Scientist: What sort of surface does this 85-residue minibinder cover on its target, bacterial phosphoribosyl-AMP cyclohydrolase?

Colleague: It lies across strands bearing hydrophobic side chains, bordered by basic loops in one area and an aspartate-rich loop in another. Every structure and binding effect discussed here is computed rather than measured.

Scientist: The target sequence is: MRPDILTAVRFNEAGLIPAIAQQHDTHEVLMLAWMNSESILETLKTGEVCYYSRSRSTLWRKGETSGHTQKLIEMRLDCDGDTVLLRVDQRGPACHTGNPNCFFQTVGAGGELTQI

The starting binder is: SSAMILVEELAKLLRLILAGAIRSGYRGESDDPYNPDEVAEVVARQLLEARGADPRRVRRILEELLREVKTPRAKEIIRRALARS

Computed backbone of the complex, before any changes:
């Protein structure tokens, strides 16, 4: 039996949908990555977020090696069906560099960017 | 409300992306390339989705961003979002 979310998802021409991960209690947006139907099903099956790596053409289980996993609290689909919101309990830093999320970087004095 | 917190977080993220302040956030676990225009379009779409009961707040945020951004591409992304708001 196929989950209802897969009938509502509007995958792009590459069979992918963008997913935004949000820490469930602080509401911080942690990262944006991509999912296909298999990664959605795997996430629902295991309760731990699994993305799809476009560069490697394979599933990517967030934090499987580092232990910095994302436990799924809730999966939401926008009303147009073309973006997923993942409310997660992020274990440890979201970014392998130790940062709490993978988007934010510090703008230094004089406007220079610091990538983490 | 949790919906308005999401709006504020997405607006903050969109501002940083369009200002060129974010380059790569998830290297080391994924090799996916970071395309700031692609990401900005997704974030803007989600910002509109999150507008809920306060679409005027979201519209005001987008109008403020339109005044702040410098490039024609960033302006186009915001104008497209405003047309849908």
């Amino acid at each position: 039996m196929r989950p209802d979310i897969l009938t509502a998802v509007r995958f792009n021409e590459a069979g992918l949908i963008p997913a935004i991960a949000q820490q469930h209690d602080t509401h911080e947006v942690l990262m944006l990555a991509w999912m296909n139907s298999e990664s959605i099903l795997e996430t629902l099956k295991t309760g731990e977020v699994c993305y799809y790596s476009r560069s490697r053409s394979t599933l990517w289980r967030k934090g499987e090696t580092s232990g910095h996993t994302q436990k799924l609290i809730e999966m939401r689909l926008d009303c147009d069906g073309d973006t997923v919101l993942l409310r997660v309990d992020q274990r440890g830093p979201a970014c392998h560099t130790g940062n709490p999320n993978c988007f934010f970087q510090t703008v230094g004095a004089g406007g220079e960017l610091t990538q983490i | 409300s949790s919906a308005m917190i999401l709006v504020e977080e997405l607006a903050k993220l969109l501002r940083l992306i369009l200002a060129g302040a974010i380059r790569s956030g998830y290297r080391g676990e994924s090799d996916d390339p970071y395309n700031p225009d692609e990401v900005a379009e997704v974030v803007a779409r989600q910002l509109l989705e999150a507008r809920g009961a306060d679409p005027r707040r979201v519209r005001r945020i987008l109008e403020e961003l339109l005044r702040e951004v410098k490039t024609p591409r960033a302006k186009e992304i915001i104008r497209r979002a405003l047309a849908r708001s």

The first round pairs two binder mutations, Asp32 to Trp in a loop and Glu38 to Asp in helix 2. Both original residues form salt bridges with target Arg54, while Asp32 also hydrogen-bonds to target Ser55 and Glu38 rests against target Trp34. What happens?

Colleague: Predicted binding is greatly reduced, and no reliable bound arrangement emerges. Removing one carboxylate and shortening the reach of the other may leave target Arg54 poorly paired, though the two effects cannot be separated.

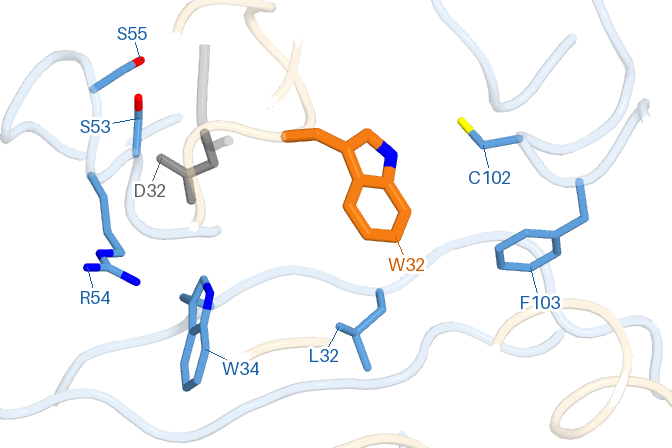
Binder Asp32 to Trp near target Ser53, Arg54 and Ser55, with the old side chain gray, the new one orange and target residues blue. Each close-up shows one of several predicted models, with close polar atoms joined by dashes; a bond that most other predictions lack is treated as absent in the text.

Scientist: Back on the starting design, what about Glu29 to Asp? This loop glutamate touches target Trp60 and hydrogen-bonds to target Ser66 and the Gly63 backbone.

Colleague: Predicted binding is essentially unchanged. Aspartate still touches Trp60 and trades those hydrogen bonds for a salt bridge with target Lys62, plausibly an even exchange. The starting design remains the current lead.

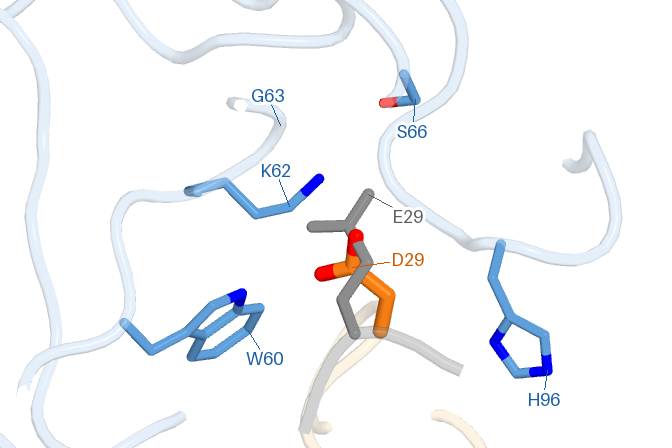
Binder Glu29 to Asp beside target Trp60, Lys62, Gly63 and Ser66.

Scientist: In helix 2, binder Val42 sits against target Pro18 and Leu32. How does Val42 to Tyr fare?

Colleague: It is computed to be strongly unfavorable. The binder cannot be placed with confidence, perhaps because a space that suits valine has no room for an aromatic ring.

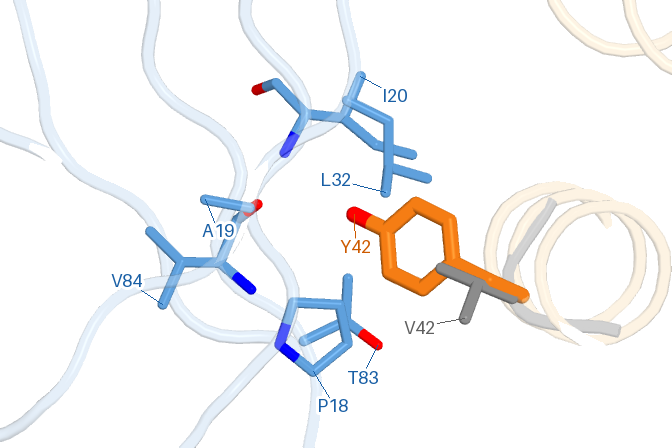
Binder Val42 to Tyr, laid onto the earlier design's pose, near target Pro18, Ile20 and Leu32.

Scientist: Binder Leu6, in helix 1, only grazes target Gln22, Val29 and Leu85. What does Leu6 to Ile do?

Colleague: Predicted binding is reduced, and the binder's placement becomes uncertain. Such light contacts hardly explain that. Isoleucine branches closer to the backbone, which might disturb the helix or its packing.

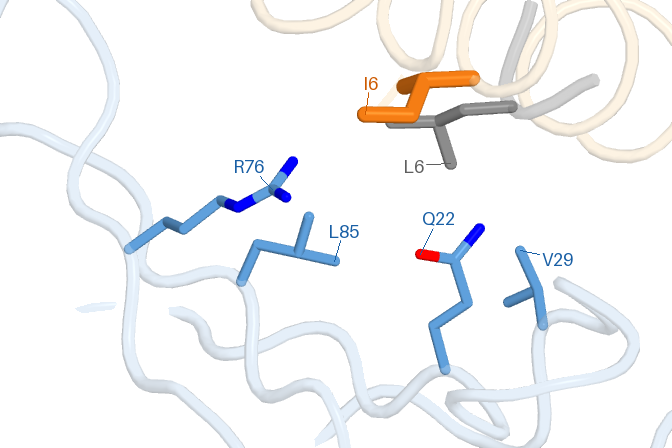
Binder Leu6 to Ile with target Gln22, Val29 and Leu85.

Scientist: And Arg45 to Tyr? This helix 2 arginine lies against target Asp82 and forms a salt bridge with it.

Colleague: Predicted binding is sharply reduced, with no dependable complex to inspect. Tyrosine carries no positive charge, so the likely cost is losing a partner for the target's acidic loop.

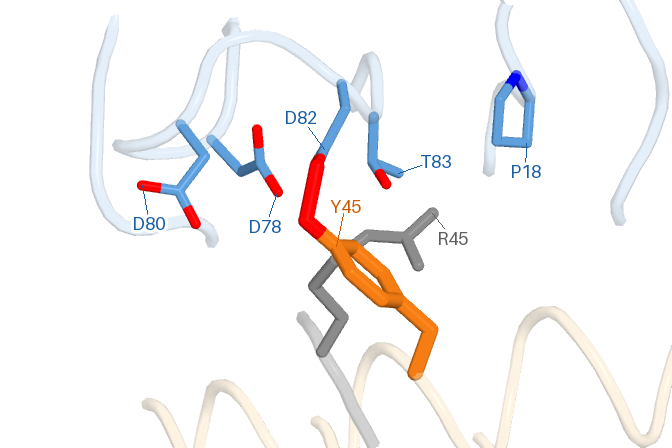
Binder Arg45 to Tyr near target Asp78, Asp80 and Asp82.

Scientist: The next round combines Tyr26 to Phe and Asp32 to Glu in the binder's loop. The tyrosine touches target Cys102, and the aspartate engages target Arg54 and Ser55. What is the result?

Colleague: Together they leave predicted binding about the same, and neither is kept. Phe26 contacts target Met31. Glu32 loses the salt bridge but hydrogen-bonds to target Ser53, Ser55 and the Arg54 backbone, and touches target Trp60. These conservative replacements seem to find comparable partners nearby.

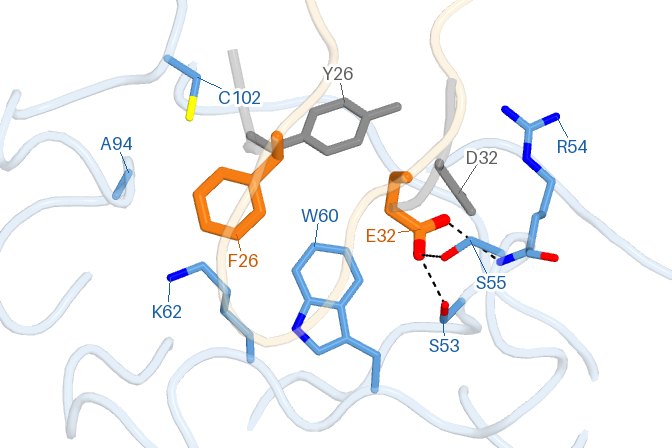
Binder Tyr26 to Phe and Asp32 to Glu with target Ser53, Arg54, Ser55, Trp60 and Cys102.

Scientist: What about Glu38 to Leu alone, at the binder position that meets target Trp34 and Arg54?

Colleague: That is computed to be unfavorable, and the bound geometry is unresolved. Leucine could in principle lie against tryptophan, but it cannot form a salt bridge with arginine, which suggests the charge matters here.

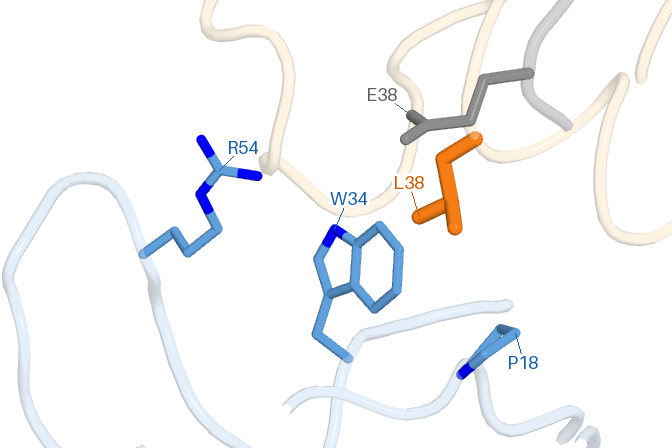
Binder Glu38 to Leu beside target Pro18, Trp34 and Arg54.

Scientist: Binder Ile5, in helix 1, leans on target His27. What comes of Ile5 to Val?

Colleague: There is no appreciable change in predicted binding, so isoleucine stays. The binder shifts, yet valine still reaches His27. The extra carbon apparently adds little.

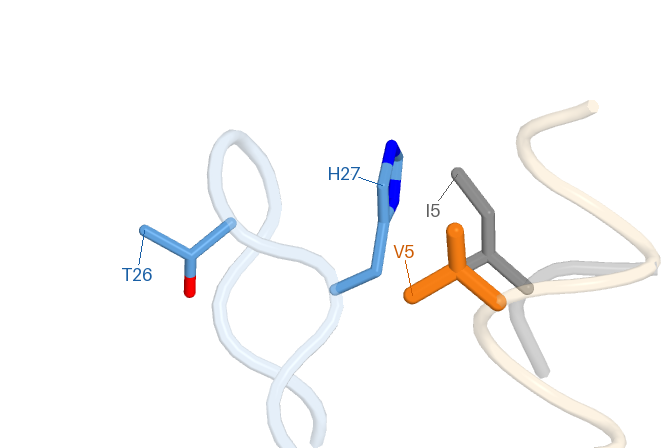
Binder Ile5 to Val near target Thr26 and His27.

Scientist: Binder Ser2, near the start of that helix, also touches target His27. How about Ser2 to Glu?

Colleague: Predicted binding is improved, making this variant the current lead. Glutamate keeps the histidine contact and adds a salt bridge with target Arg87. Its length and charge probably let it use a basic patch that serine could not.

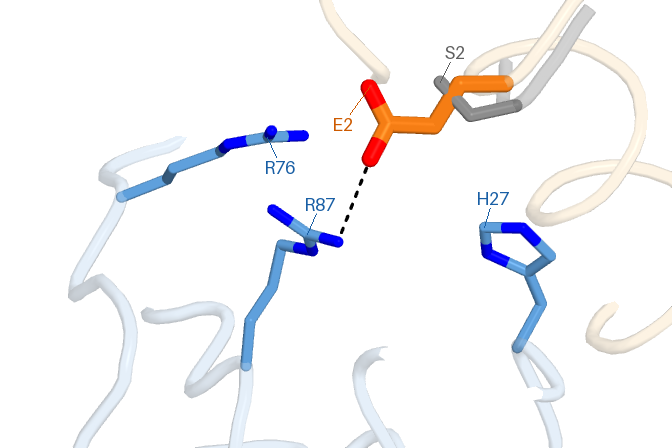
Binder Ser2 to Glu with target His27, Arg76 and Arg87.

Scientist: With Glu2 carried forward, the next mutation is Leu6 to Ala. The leucine still just brushes target Gln22, Val29 and Leu85. What follows?

Colleague: Against the current lead, predicted binding is reduced. Alanine makes no lasting contact and the binder moves: its Glu2 loses target Arg87 and His27, while its Ile5 leaves His27 for target Ile20. Leucine may help hold helix 1 in position.

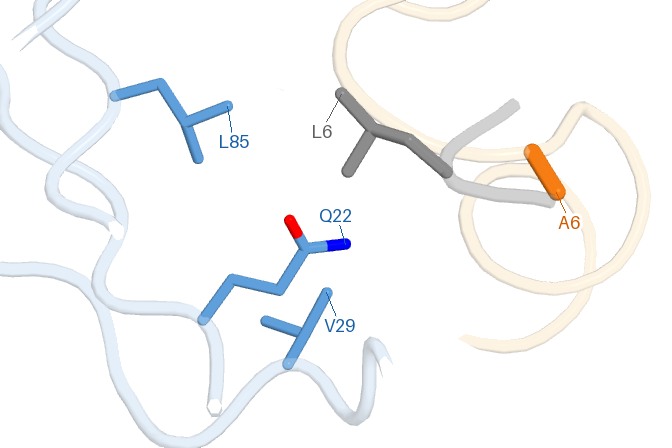
Binder Leu6 to Ala near target Gln22, Val29 and Leu85.

Scientist: One helical turn along, binder Leu10 rests on target Val29. What does Leu10 to Arg give?

Colleague: The mutation is computed to be highly unfavorable, and it yields no trustworthy placement. A long, charged side chain is probably a poor fit where leucine meets a nonpolar surface.

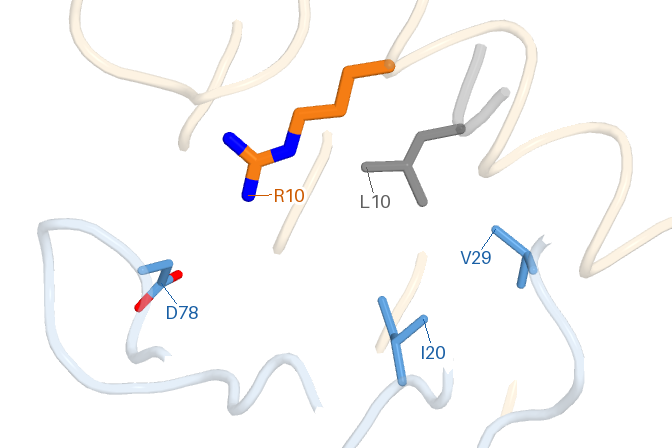
Binder Leu10 to Arg with target Ile20, Val29 and Asp78.

Scientist: Then comes Val42 to Asp. In the current lead, this valine nestles among target Pro18, Ile20 and Leu32. How does it compare?

Colleague: Predicted binding is greatly reduced, again without a credible complex. Burying a carboxylate among nonpolar groups would strip away its water without supplying a partner. Taken with the tyrosine result, this suggests a site for something both compact and hydrophobic.

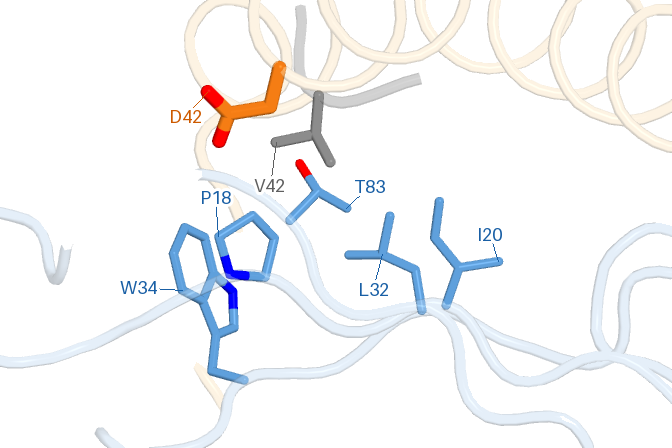
Binder Val42 to Asp among target Pro18, Ile20 and Leu32.

Scientist: Farther along helix 2, binder Glu49 touches target Asp78 and Asp80, with Asp82 of the same loop close by. What about Glu49 to Lys?

Colleague: Here predicted binding is greatly improved, and Lys49 joins Glu2 in the current lead. Lysine forms salt bridges with each of those aspartates, so the likely gain is repulsion turned into attraction. The binder also shifts: its Glu9 now meets target Glu28 and Val29, while its Glu2 leaves target His27 and Arg87, and its Leu13 leaves target Phe103.

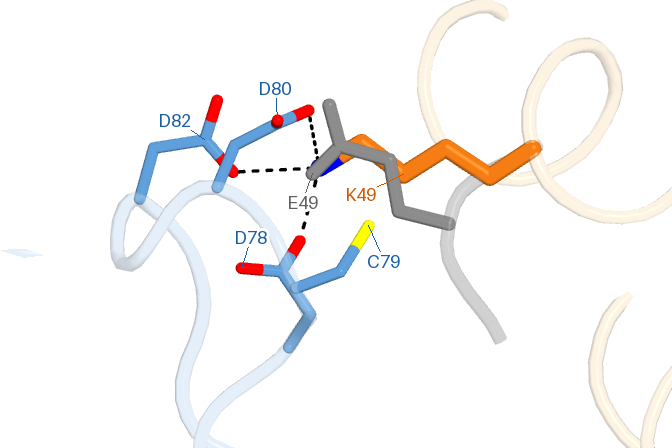
Binder Glu49 to Lys beside target Asp78, Asp80 and Asp82.

Scientist: The next round has Leu10 to Tyr together with Gly25 to Asn. The leucine contacts target Ile20 and Val29, and the loop glycine skims target Leu30 and Met31. What is predicted?

Colleague: The pair is computed to be strongly unfavorable. Tyr10 keeps the leucine's partners and Asn25 meets target Met31, Ala33 and Trp60, but binder Leu13 and Tyr26 both lose target Met31, and Tyr26 also loses target Leu30. Added bulk may displace these neighbors, although either mutation could be responsible.

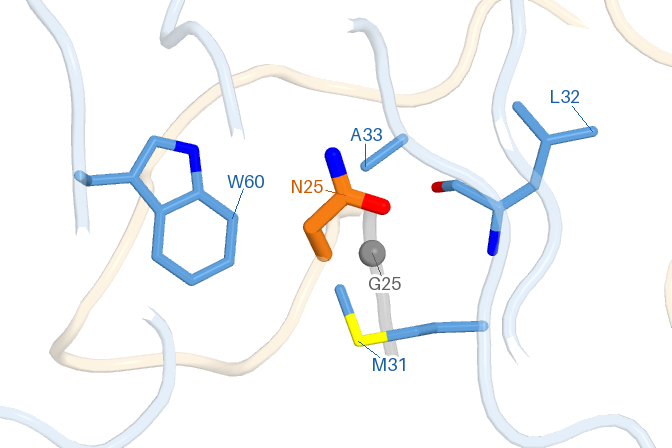
Binder Gly25 to Asn near target Met31, Ala33 and Trp60.

Scientist: What of Leu6 to Gly? In the current lead, the leucine lightly touches target Ile20, Gln22, Val29 and Leu85.

Colleague: Predicted binding is severely reduced. Glycine has no stable contact, and as the binder moves, its Ile5 loses target His27 and its Glu9 loses target Glu28 and the hydrogen bond to Val29. Considering isoleucine and alanine too, I infer that leucine's particular shape supports helix 1, with glycine's flexibility a possible further cost.

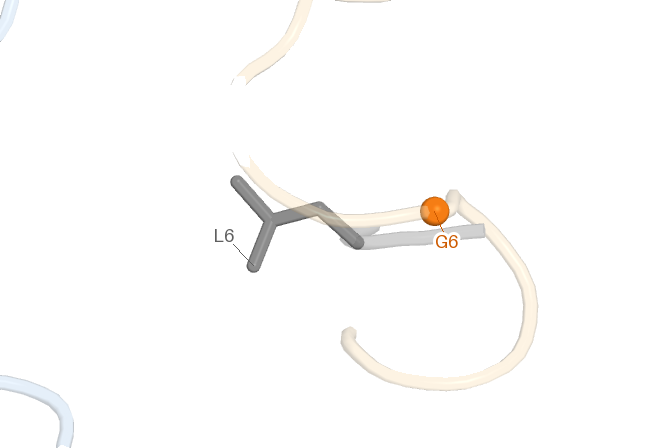
Binder Leu6 to Gly, with the old binder laid onto the new pose and no target residue near enough to draw.

Scientist: Now take Asp31 to Pro with Lys75 to Arg. The loop aspartate hydrogen-bonds to target Ser53 and Ser55 and forms a salt bridge with target Arg56. The lysine, in helix 4, has no persistent target contact. How do they do?

Colleague: Predicted binding is improved, and both enter the current lead. Pro31 keeps a backbone hydrogen bond to Ser55 and lies against target Arg56 and Trp60, giving up the salt bridge. Binder Glu29 gains a hydrogen bond to the target's Gly63 backbone, while Arg75 makes no steady contact. Proline may stiffen the loop in a useful shape, but neither mutation appears alone, so the credit belongs to the pair.

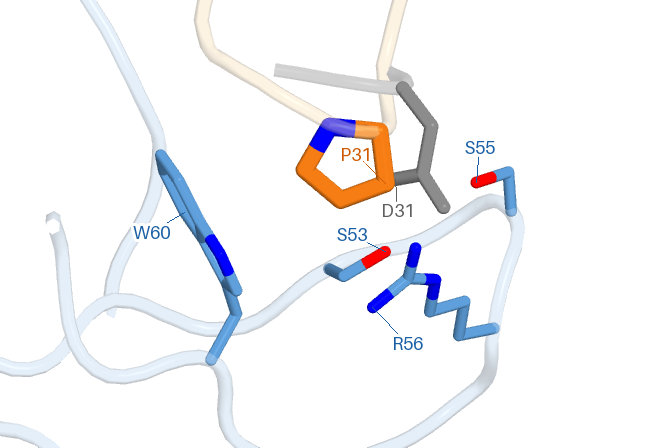
Binder Asp31 to Pro with target Ser53, Ser55, Arg56 and Trp60.

Scientist: And Ile5 to Arg, where the binder's isoleucine still sits against target His27?

Colleague: Predicted binding is effectively unchanged, so the current lead stands. Arginine touches His27 as well, suggesting a tolerant position where quite different side chains can serve.

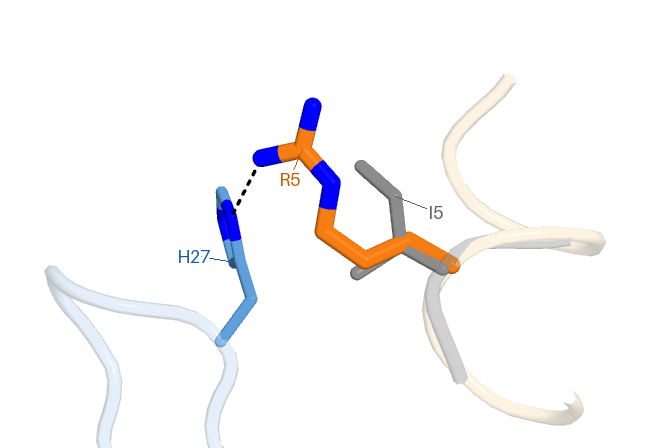
Binder Ile5 to Arg beside target His27.

Scientist: Which design ranks best overall?

Colleague: The one carrying Ser2 to Glu, Asp31 to Pro, Glu49 to Lys and Lys75 to Arg. Its predicted binding is greatly improved over the start, and its interface is modelled with confidence. Its sequence is: SEAMILVEELAKLLRLILAGAIRSGYRGESPDPYNPDEVAEVVARQLLKARGADPRRVRRILEELLREVKTPRAREIIRRALARS

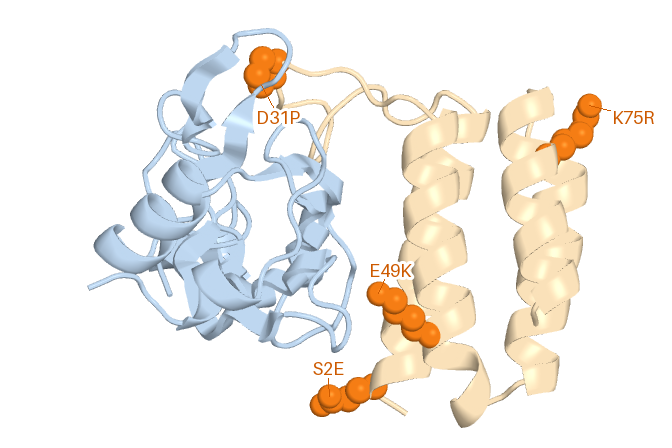
The whole final complex, with the target pale blue, the binder pale orange and side chains that differ from the start as orange spheres.

Scientist: So what does this target want from a binder?

Colleague: The predictions favor matching charges around a closely fitted hydrophobic center. Binder positions 45 and 49 do best with positive side chains facing the target's loop of Asp78, Asp80 and Asp82. Glutamate is favored at binder position 38, opposite target Arg54, and at position 2, which in the final complex pairs with target Arg76.

In the center, the predictions favor compact binder Val42 against target Pro18 and Leu32, and binder Leu10 against target Ile20 and Val29. Binder Leu6 is worth keeping despite its faint contacts. In the binder's loop, Pro31, seen only alongside Arg75, fits against target Arg56 and Trp60, and an acidic residue at 32 supplies hydrogen bonds around target Ser53 and Ser55. Binder positions 5, 26 and 29 tolerate the replacements tried.

What the predictions disfavor is negative charge facing the acidic loop, loss of charge at binder position 38 or 45, trimming or reshaping Leu6, and charged or bulky replacements in the hydrophobic center.